User: A histidine stands out in the site on this target. What protein does it belong to?

Expert: It belongs to an HPt domain-containing protein from Desulfatirhabdium butyrativorans. Such domains typically relay phosphoryl groups through a conserved histidine.

User: The binder is a nanobody, numbered sequentially along its chain rather than by an antibody scheme.

Target: MDFKTIAGNLGLDEEDIVEVAQLFIQTAPGELEKLAQAQRNMDAKLAAEAAHSIKGSSSTLGLDETAKLAQIVVKQGREKDLEGLKSSLPRLIQELQHTVASLSQQIKDRTG

Starting nanobody: EVQLVESGGGLVQAGGSLRLSCVASGIIIEKRLLAWYRQPPGNERDWVATIGRRGTLYADSVKGRFTVSRDNAKNTLYLQMNSLEPEDTATYYCWDFKEKIWGQGTLVTVSS

Predicted complex (target, then binder):
């Protein structure tokens, strides 16, 4: 989903959306590291905490699929559903990596 | 020099209301991209709301309960918080996307 569509859906200017997206990209590596650590250690609490932050930041950009996956991890982490987390953590990690790459490319395309 | 100073925090009962202020200096807040974040005890800062040139966005957890506004004459950003819940307990910060600067924060404690 491009910045023009995001801006239209949220009622913000494209310039505002670019600034929000830059913050999302800047903070994503820290959240990815927390998710990877939670996956390695099967740390349900850390998983829920990192996913909660991802849900919040992805919602600011209307990134519904990222936010939905993040909410699944939040719920599973809070319930200590370790079996669910085995499948959902890798999915969220992959989705977040894809989202960051997509937003990064769109920023490059705008500045030429 | 850009400076953001938050105030208005305190202790409030669940179901109560508070209004937070963020007074800006060194910038003019009219049409500026600004946000409220909060940091629950022992956790990361979470996005709460963003106000842009012509629109506002809210985290799902606060939609319908919190309202962001600005008073251009006082160069002040407000966060009106209604129907407060214990989960809203946090230090609240305002954030300027352009200068990438935080205020000092104001503590909100919501008791049951």
């Amino acid at each position: 989903m491009d910045f023009k569509t995001i801006a239209g859906n949220l009622g913000l200017d494209e310039e505002d959306i670019v600034e929000v997206a830059q913050l999302f990209i800047q903070t994503a590596p820290g959240e990815l590291e927390k998710l990877a650590q939670a996956q390695r250690n099967m740390d349900a609490k850390l998983a829920a905490e990192a996913a909660h932050s991802i849900k919040g930041s992805s919602s600011t950009l209307g990134l519904d699929e990222t936010a939905k996956l993040a909410q699944i991890v939040v719920k599973q982490g809070r319930e200590k559903d370790l079996e669910g987390l085995k499948s959902s953590l890798p999915r969220l990690i992959q989705e977040l990596q894809h989202t960051v790459a997509s937003l990064s490319q769109q920023i490059k395309d705008r500045t030429g | 020099e850009v400076q953001l100073v938050e105030s208005g925090g305190g202790l409030v009962q669940a179901g109560g209301s508070l209004r937070l202020s963020c007074v800006a200096s060194g910038i003019i807040i009219e049409k500026r991209l600004l946000a409220w974040y909060r940091q629950p005890p022992g956790n990361e800062r979470d996005w709460v709301a963003t106000i842009g040139r012509r629109g506002t966005l809210y985290a799902d957890s606060v939609k319908g309960r919190f309202t962001v506004s600005r008073d251009n004459a006082k160069n002040t950003l407000y966060l009106q918080m209604n129907s407060l819940e214990p989960e809203d307990t946090a230090t609240y910060y305002c954030w300027d996307f352009k200068e990438k600067i935080w205020g000092q924060g104001t503590l909100v404690t919501v008791s049951s």

How are changes judged?

Expert: Each step is compared with the current lead, the best design so far. Every structure is predicted, and every ranking is computed from those models rather than measured. The starting design has no reliable placement on the target.

User: What does L33H, in the binder's CDR1, do?

Expert: It ranks worse than the start. Neither the leucine nor the histidine version docks convincingly, so contacts cannot explain the drop.

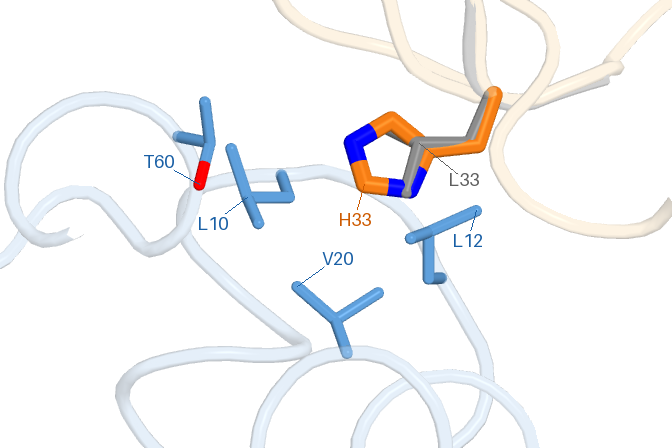
L33H near target L10, L12, V20 and T60, with the old binder laid onto the new pose, the old side chain gray, the new one orange and target residues blue. Here and below, any dashes link polar atoms that lie close in one sampled model; the description keeps to bonds found in a majority of the models.

User: And R53Y, in CDR2?

Expert: This also ranks worse. An aromatic ring replaces a positive charge, but the placement stays uncertain, leaving no dependable contacts to compare.

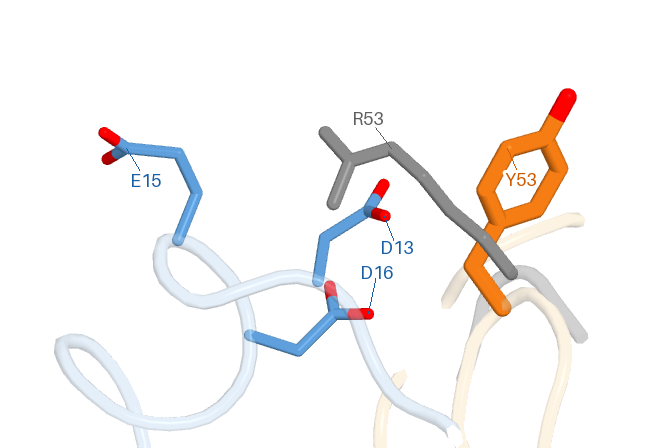
R53Y beside target D13, E15 and D16.

User: What about L57E, further along CDR2?

Expert: The glutamate version ranks worse, and the added negative charge brings no settled binding mode. The start remains the current lead.

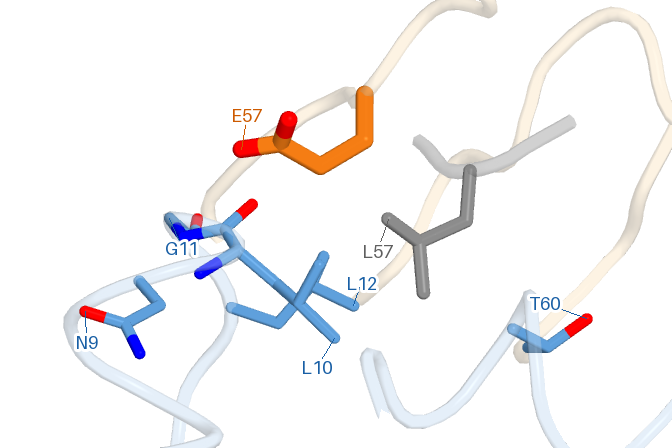
L57E with target L10, G11, L12 and T60.

User: Suppose that position takes histidine, L57H?

Expert: It ranks better and becomes the current lead. A credible complex now appears, with the binder's H57 resting against target L10, L12 and T60 and hydrogen bonding to the backbone of target S59. Histidine plausibly suits this spot because its ring offers a flat face to the leucines and a polar edge to the backbone.

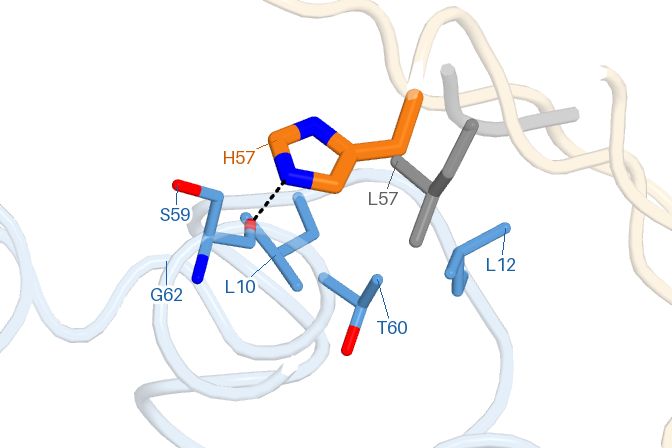
L57H among target L10, L12, S59 and T60.

User: How do L33Y, G55L and T56G fare together?

Expert: They rank far worse. In the current lead, the binder's L33 lies against target D16 and E19, while its G55 and T56 skim the target around G11 and L12. The variant loses that defined placement. Added bulk or altered CDR2 flexibility could be responsible, but the changes cannot be separated.

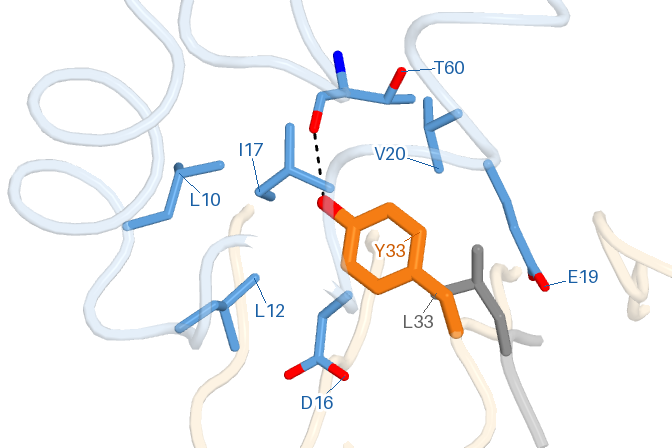
L33Y with target L12, D16, E19 and V20.

User: What happens with L33H, R53N and H57N combined?

Expert: The combination ranks far worse and no longer docks reliably. Besides altering the binder's L33 and H57, it removes R53, which forms salt bridges with target E15 and D16. Neutral asparagine cannot replace that charge pairing, though this step does not single out a cause.

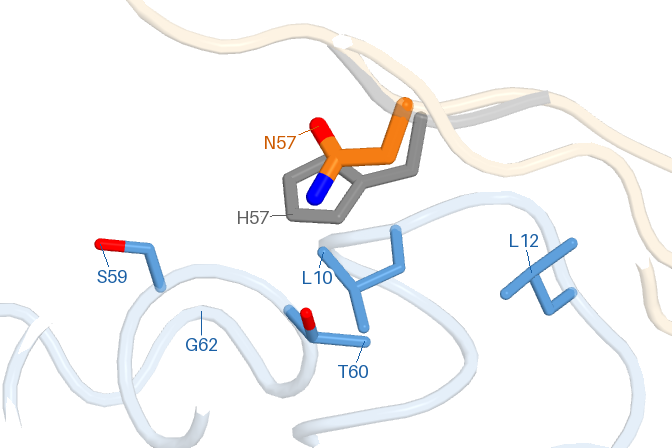
H57N near target L10, L12, S59 and T60.

User: What about R53E alone?

Expert: Reversing the charge ranks far worse. The binder's arginine lies against target E15 and D16, pairs with both, and makes a backbone hydrogen bond to D16. With glutamate, the model cannot settle on a placement. Repulsion from this acidic patch is the likely reason.

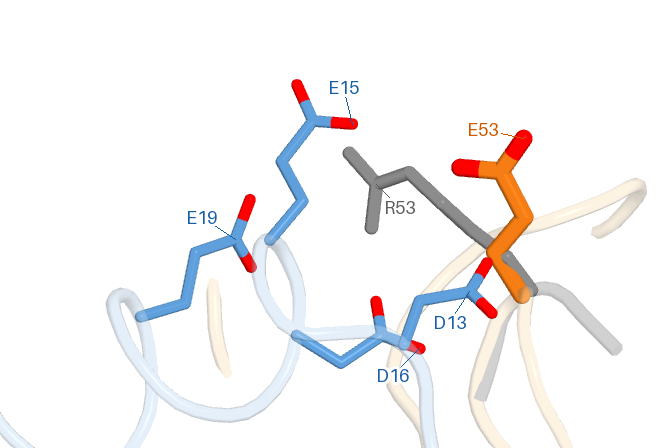
R53E by target D13, E15, D16 and E19, with the variant laid onto the earlier design's pose.

User: And H57N by itself?

Expert: It ranks about the same, so the current lead keeps H57. Asparagine only grazes target L10, giving up the histidine's close fit and its bond to target S59. Meanwhile the binder's K100 gains contact with target L23, which may compensate. This suggests that the earlier triple change suffers mainly from L33H, R53N or the combination.

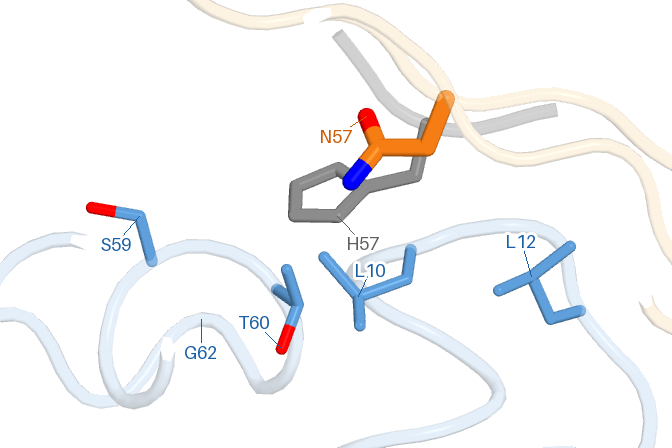
H57N on its own, with target L10, L12, S59 and T60.

User: What does G52D do in CDR2?

Expert: The design ranks far worse. The binder's G52 sits just within reach of target L12 and D16, and with aspartate there, no trustworthy complex emerges. A side chain may not fit, and an acidic one would also face the target's negative charge.

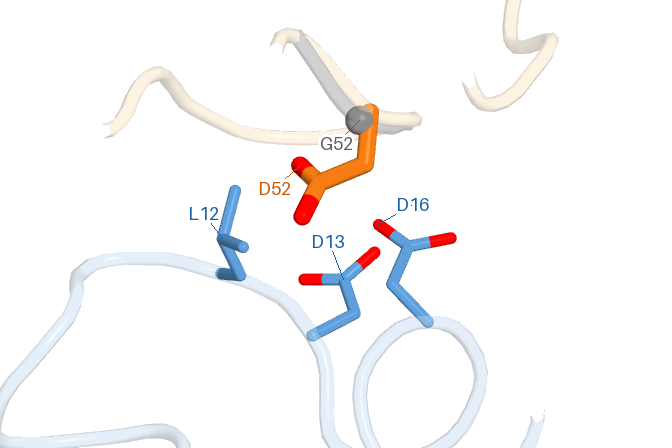
G52D near target L12, D13 and D16, with the variant laid onto the earlier design's pose.

User: How does L33F compare?

Expert: Phenylalanine ranks far worse. The leucine's contacts with target D16 and E19 give way to an uncertain placement. Since histidine and tyrosine also appear here only in lower-ranking designs, the space may suit a branched aliphatic side chain better than a rigid ring.

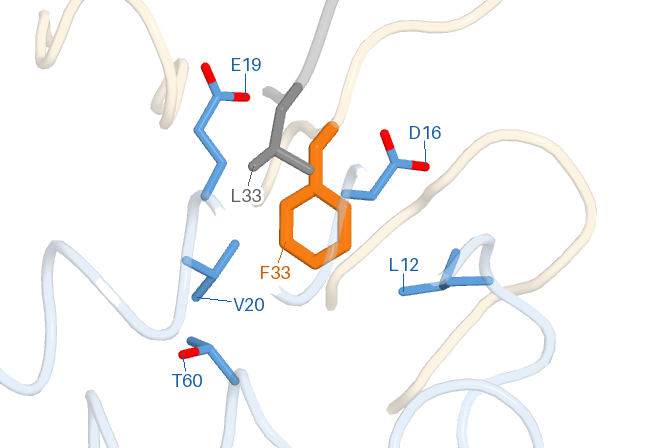
L33F with target L12, D16, E19 and V20.

User: In CDR3, what about K100N?

Expert: It ranks worse. Lysine brushes target L23 and Q26, whereas the shorter asparagine brushes only L23. Other contacts shift too: the binder's F97 trades target L23 for T60, and its H57 loses both the contact with T60 and the bond to target S59. The cost may therefore be spread across the interface.

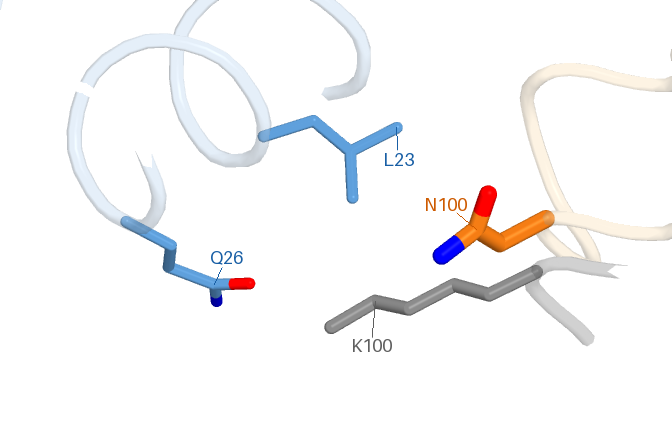
K100N beside target L23 and Q26.

User: And F97Y, in the same loop?

Expert: Tyrosine ranks better, and this design takes over as the current lead, carrying L57H with it. Both rings lie against target V20 and L23, a hydrophobic patch well suited to an aromatic side chain. The hydroxyl shows no new hydrogen bond, so these contacts leave the gain unexplained.

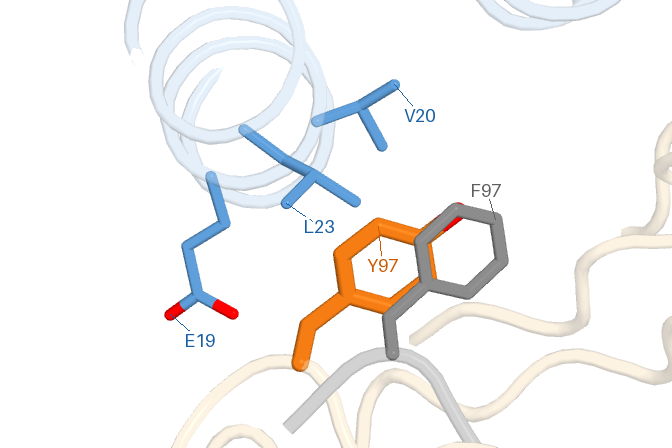
F97Y with target E19, V20 and L23.

User: What comes of I29F in CDR1?

Expert: That one ranks worse. Neither residue touches the target consistently, so any effect is presumably indirect, perhaps through the shape of the loop.

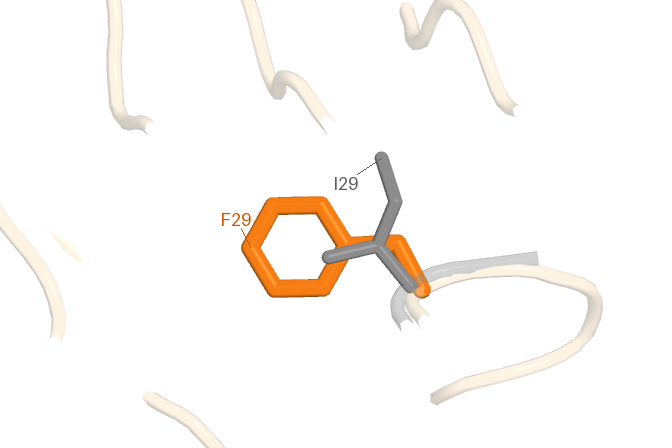
I29F, with no target residue close enough to be drawn.

User: What if CDR2 takes G52D, R53Y and R54L at once?

Expert: Together they rank far worse, and the docking becomes unreliable. In the current lead, the binder's R53 pairs with target E15 and D16, and its R54 with target D13. This step removes both positive charges and adds a negative one near that acidic stretch. G52D is already damaging alone, so the share due to the arginines is unclear.

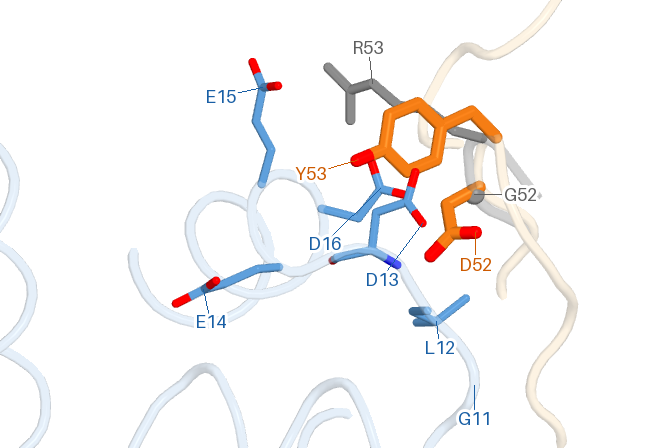
R53Y and G52D along target G11 to D16, with the variant laid onto the earlier design's pose.

User: How does H57R turn out?

Expert: It ranks far worse, despite similar contacts. Arginine still lies against target L10 and L12 and bonds to the backbone of target S59, while a backbone hydrogen bond to target T60 replaces the close fit against that residue. The contacts do not explain so large a drop. Given the glutamate result, a full charge may be unwelcome beside these leucines.

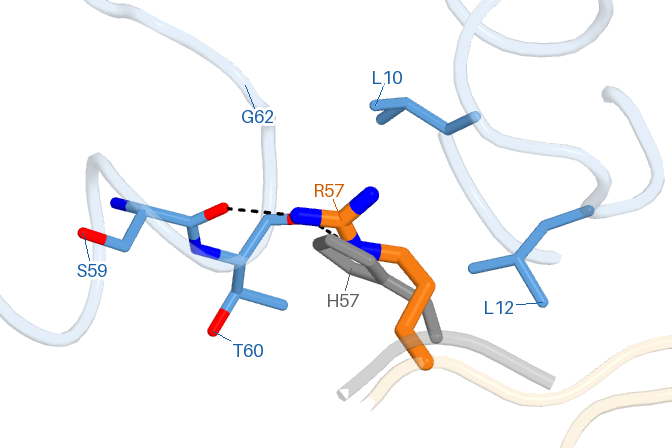
H57R among target L10, L12, S59 and T60.

User: And K100L?

Expert: Leucine ranks far worse. In the current lead, the binder's K100 hydrogen bonds to target Q26, whereas leucine has no polar tip and keeps no lasting contact. Taken with the asparagine result, this suggests that both reach and hydrogen bonding matter here.

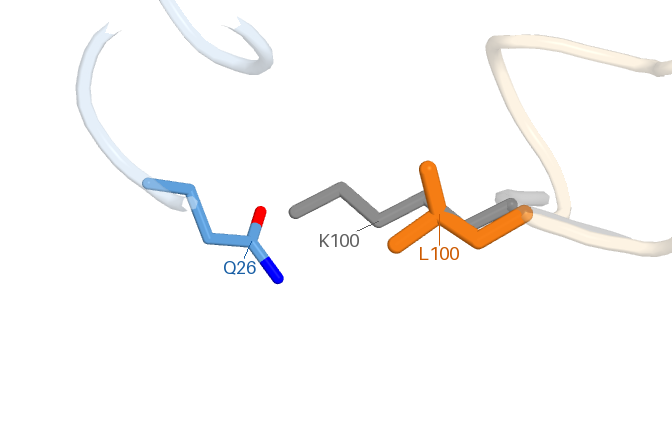
K100L beside target Q26.

User: What about R53H, H57V and K100R together?

Expert: This set ranks worse. The binder's H53 touches and hydrogen bonds to target D13 and keeps the backbone bond to target D16, but the salt bridges to target E15 and D16 disappear. Its V57 retains target L10 and L12 while losing S59 and T60, and its R100 preserves the bond to target Q26. The losses at 53 and 57 are plausible causes, though neither is isolated.

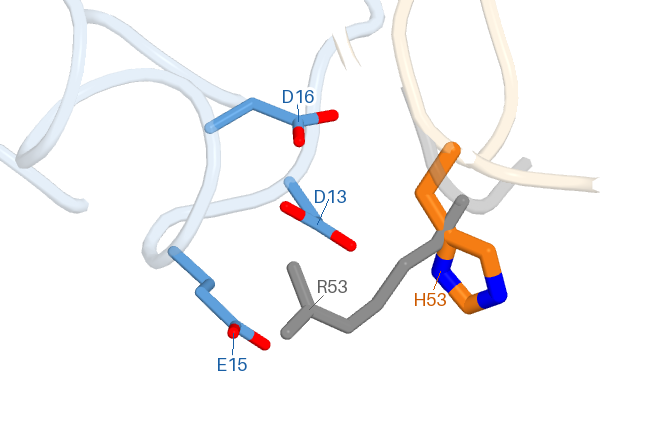
R53H with target D13, E15 and D16.

User: How do I29V, L34F and R54S do as a group?

Expert: They rank better, and all three enter the current lead. The binder's S54 hydrogen bonds to target D13 in place of arginine's salt bridge, and its R53 stops lying closely against target E15. CDR1 positions 29 and 34 make no consistent target contact before or after. The contacts offer no clear reason for the gain, and no single change can take the credit.

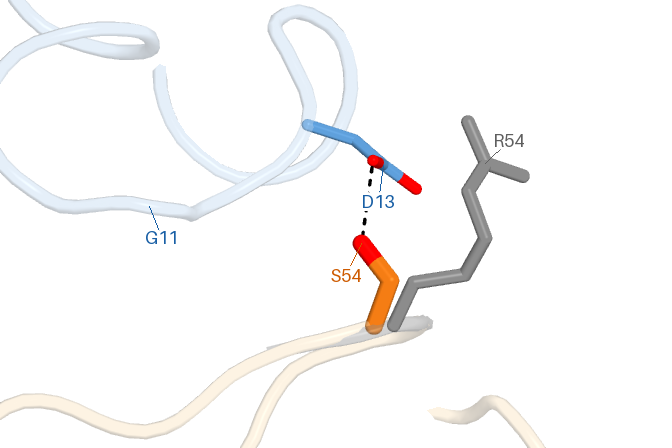
R54S near target G11 and D13.

User: Which design comes out best overall?

Expert: The one just described, which carries I29V, L34F, R54S, L57H and F97Y. It ranks far better than the start, although its predicted interface is only moderately confident and real binding is unknown.

Final nanobody: EVQLVESGGGLVQAGGSLRLSCVASGIIVEKRLFAWYRQPPGNERDWVATIGRSGTHYADSVKGRFTVSRDNAKNTLYLQMNSLEPEDTATYYCWDYKEKIWGQGTLVTVSS

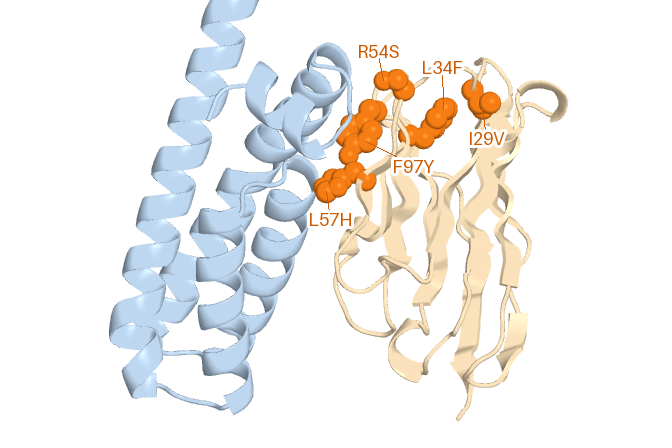
The whole final complex, with the target pale blue, the binder pale orange and side chains that differ from the start as orange spheres.

User: So what does this target want from a binder?

Expert: The predictions favor a positive charge facing the target's acidic patch. The binder's R53 supplies it, ending with a salt bridge to target E15 and contacts with D13 and D16. At binder position 54, a serine that hydrogen bonds to target D13 is enough in the final combination.

Beside target L10, S59 and T60, they favor a modest, neutral polar residue at binder position 57, with histidine and asparagine ranking alike. The target's hydrophobic V20 and L23 suit an aromatic residue at 97, preferably tyrosine, while the binder's W95 also covers L23. Leucine remains the choice at 33, against target D16 and E19. Lysine is favored at 100, though its bond to target Q26 is not among the final design's main contacts.

The binder's framework also takes part, although no step tests it: E44 pairs with target K34, W47 lies against target S59 and T60, and D46 hydrogen bonds to H52, the site's histidine.

On the binder, the predictions argue against acidic residues at 52 or 53, rings at 33, glutamate or arginine at 57, phenylalanine at 29, and leucine or asparagine at 100.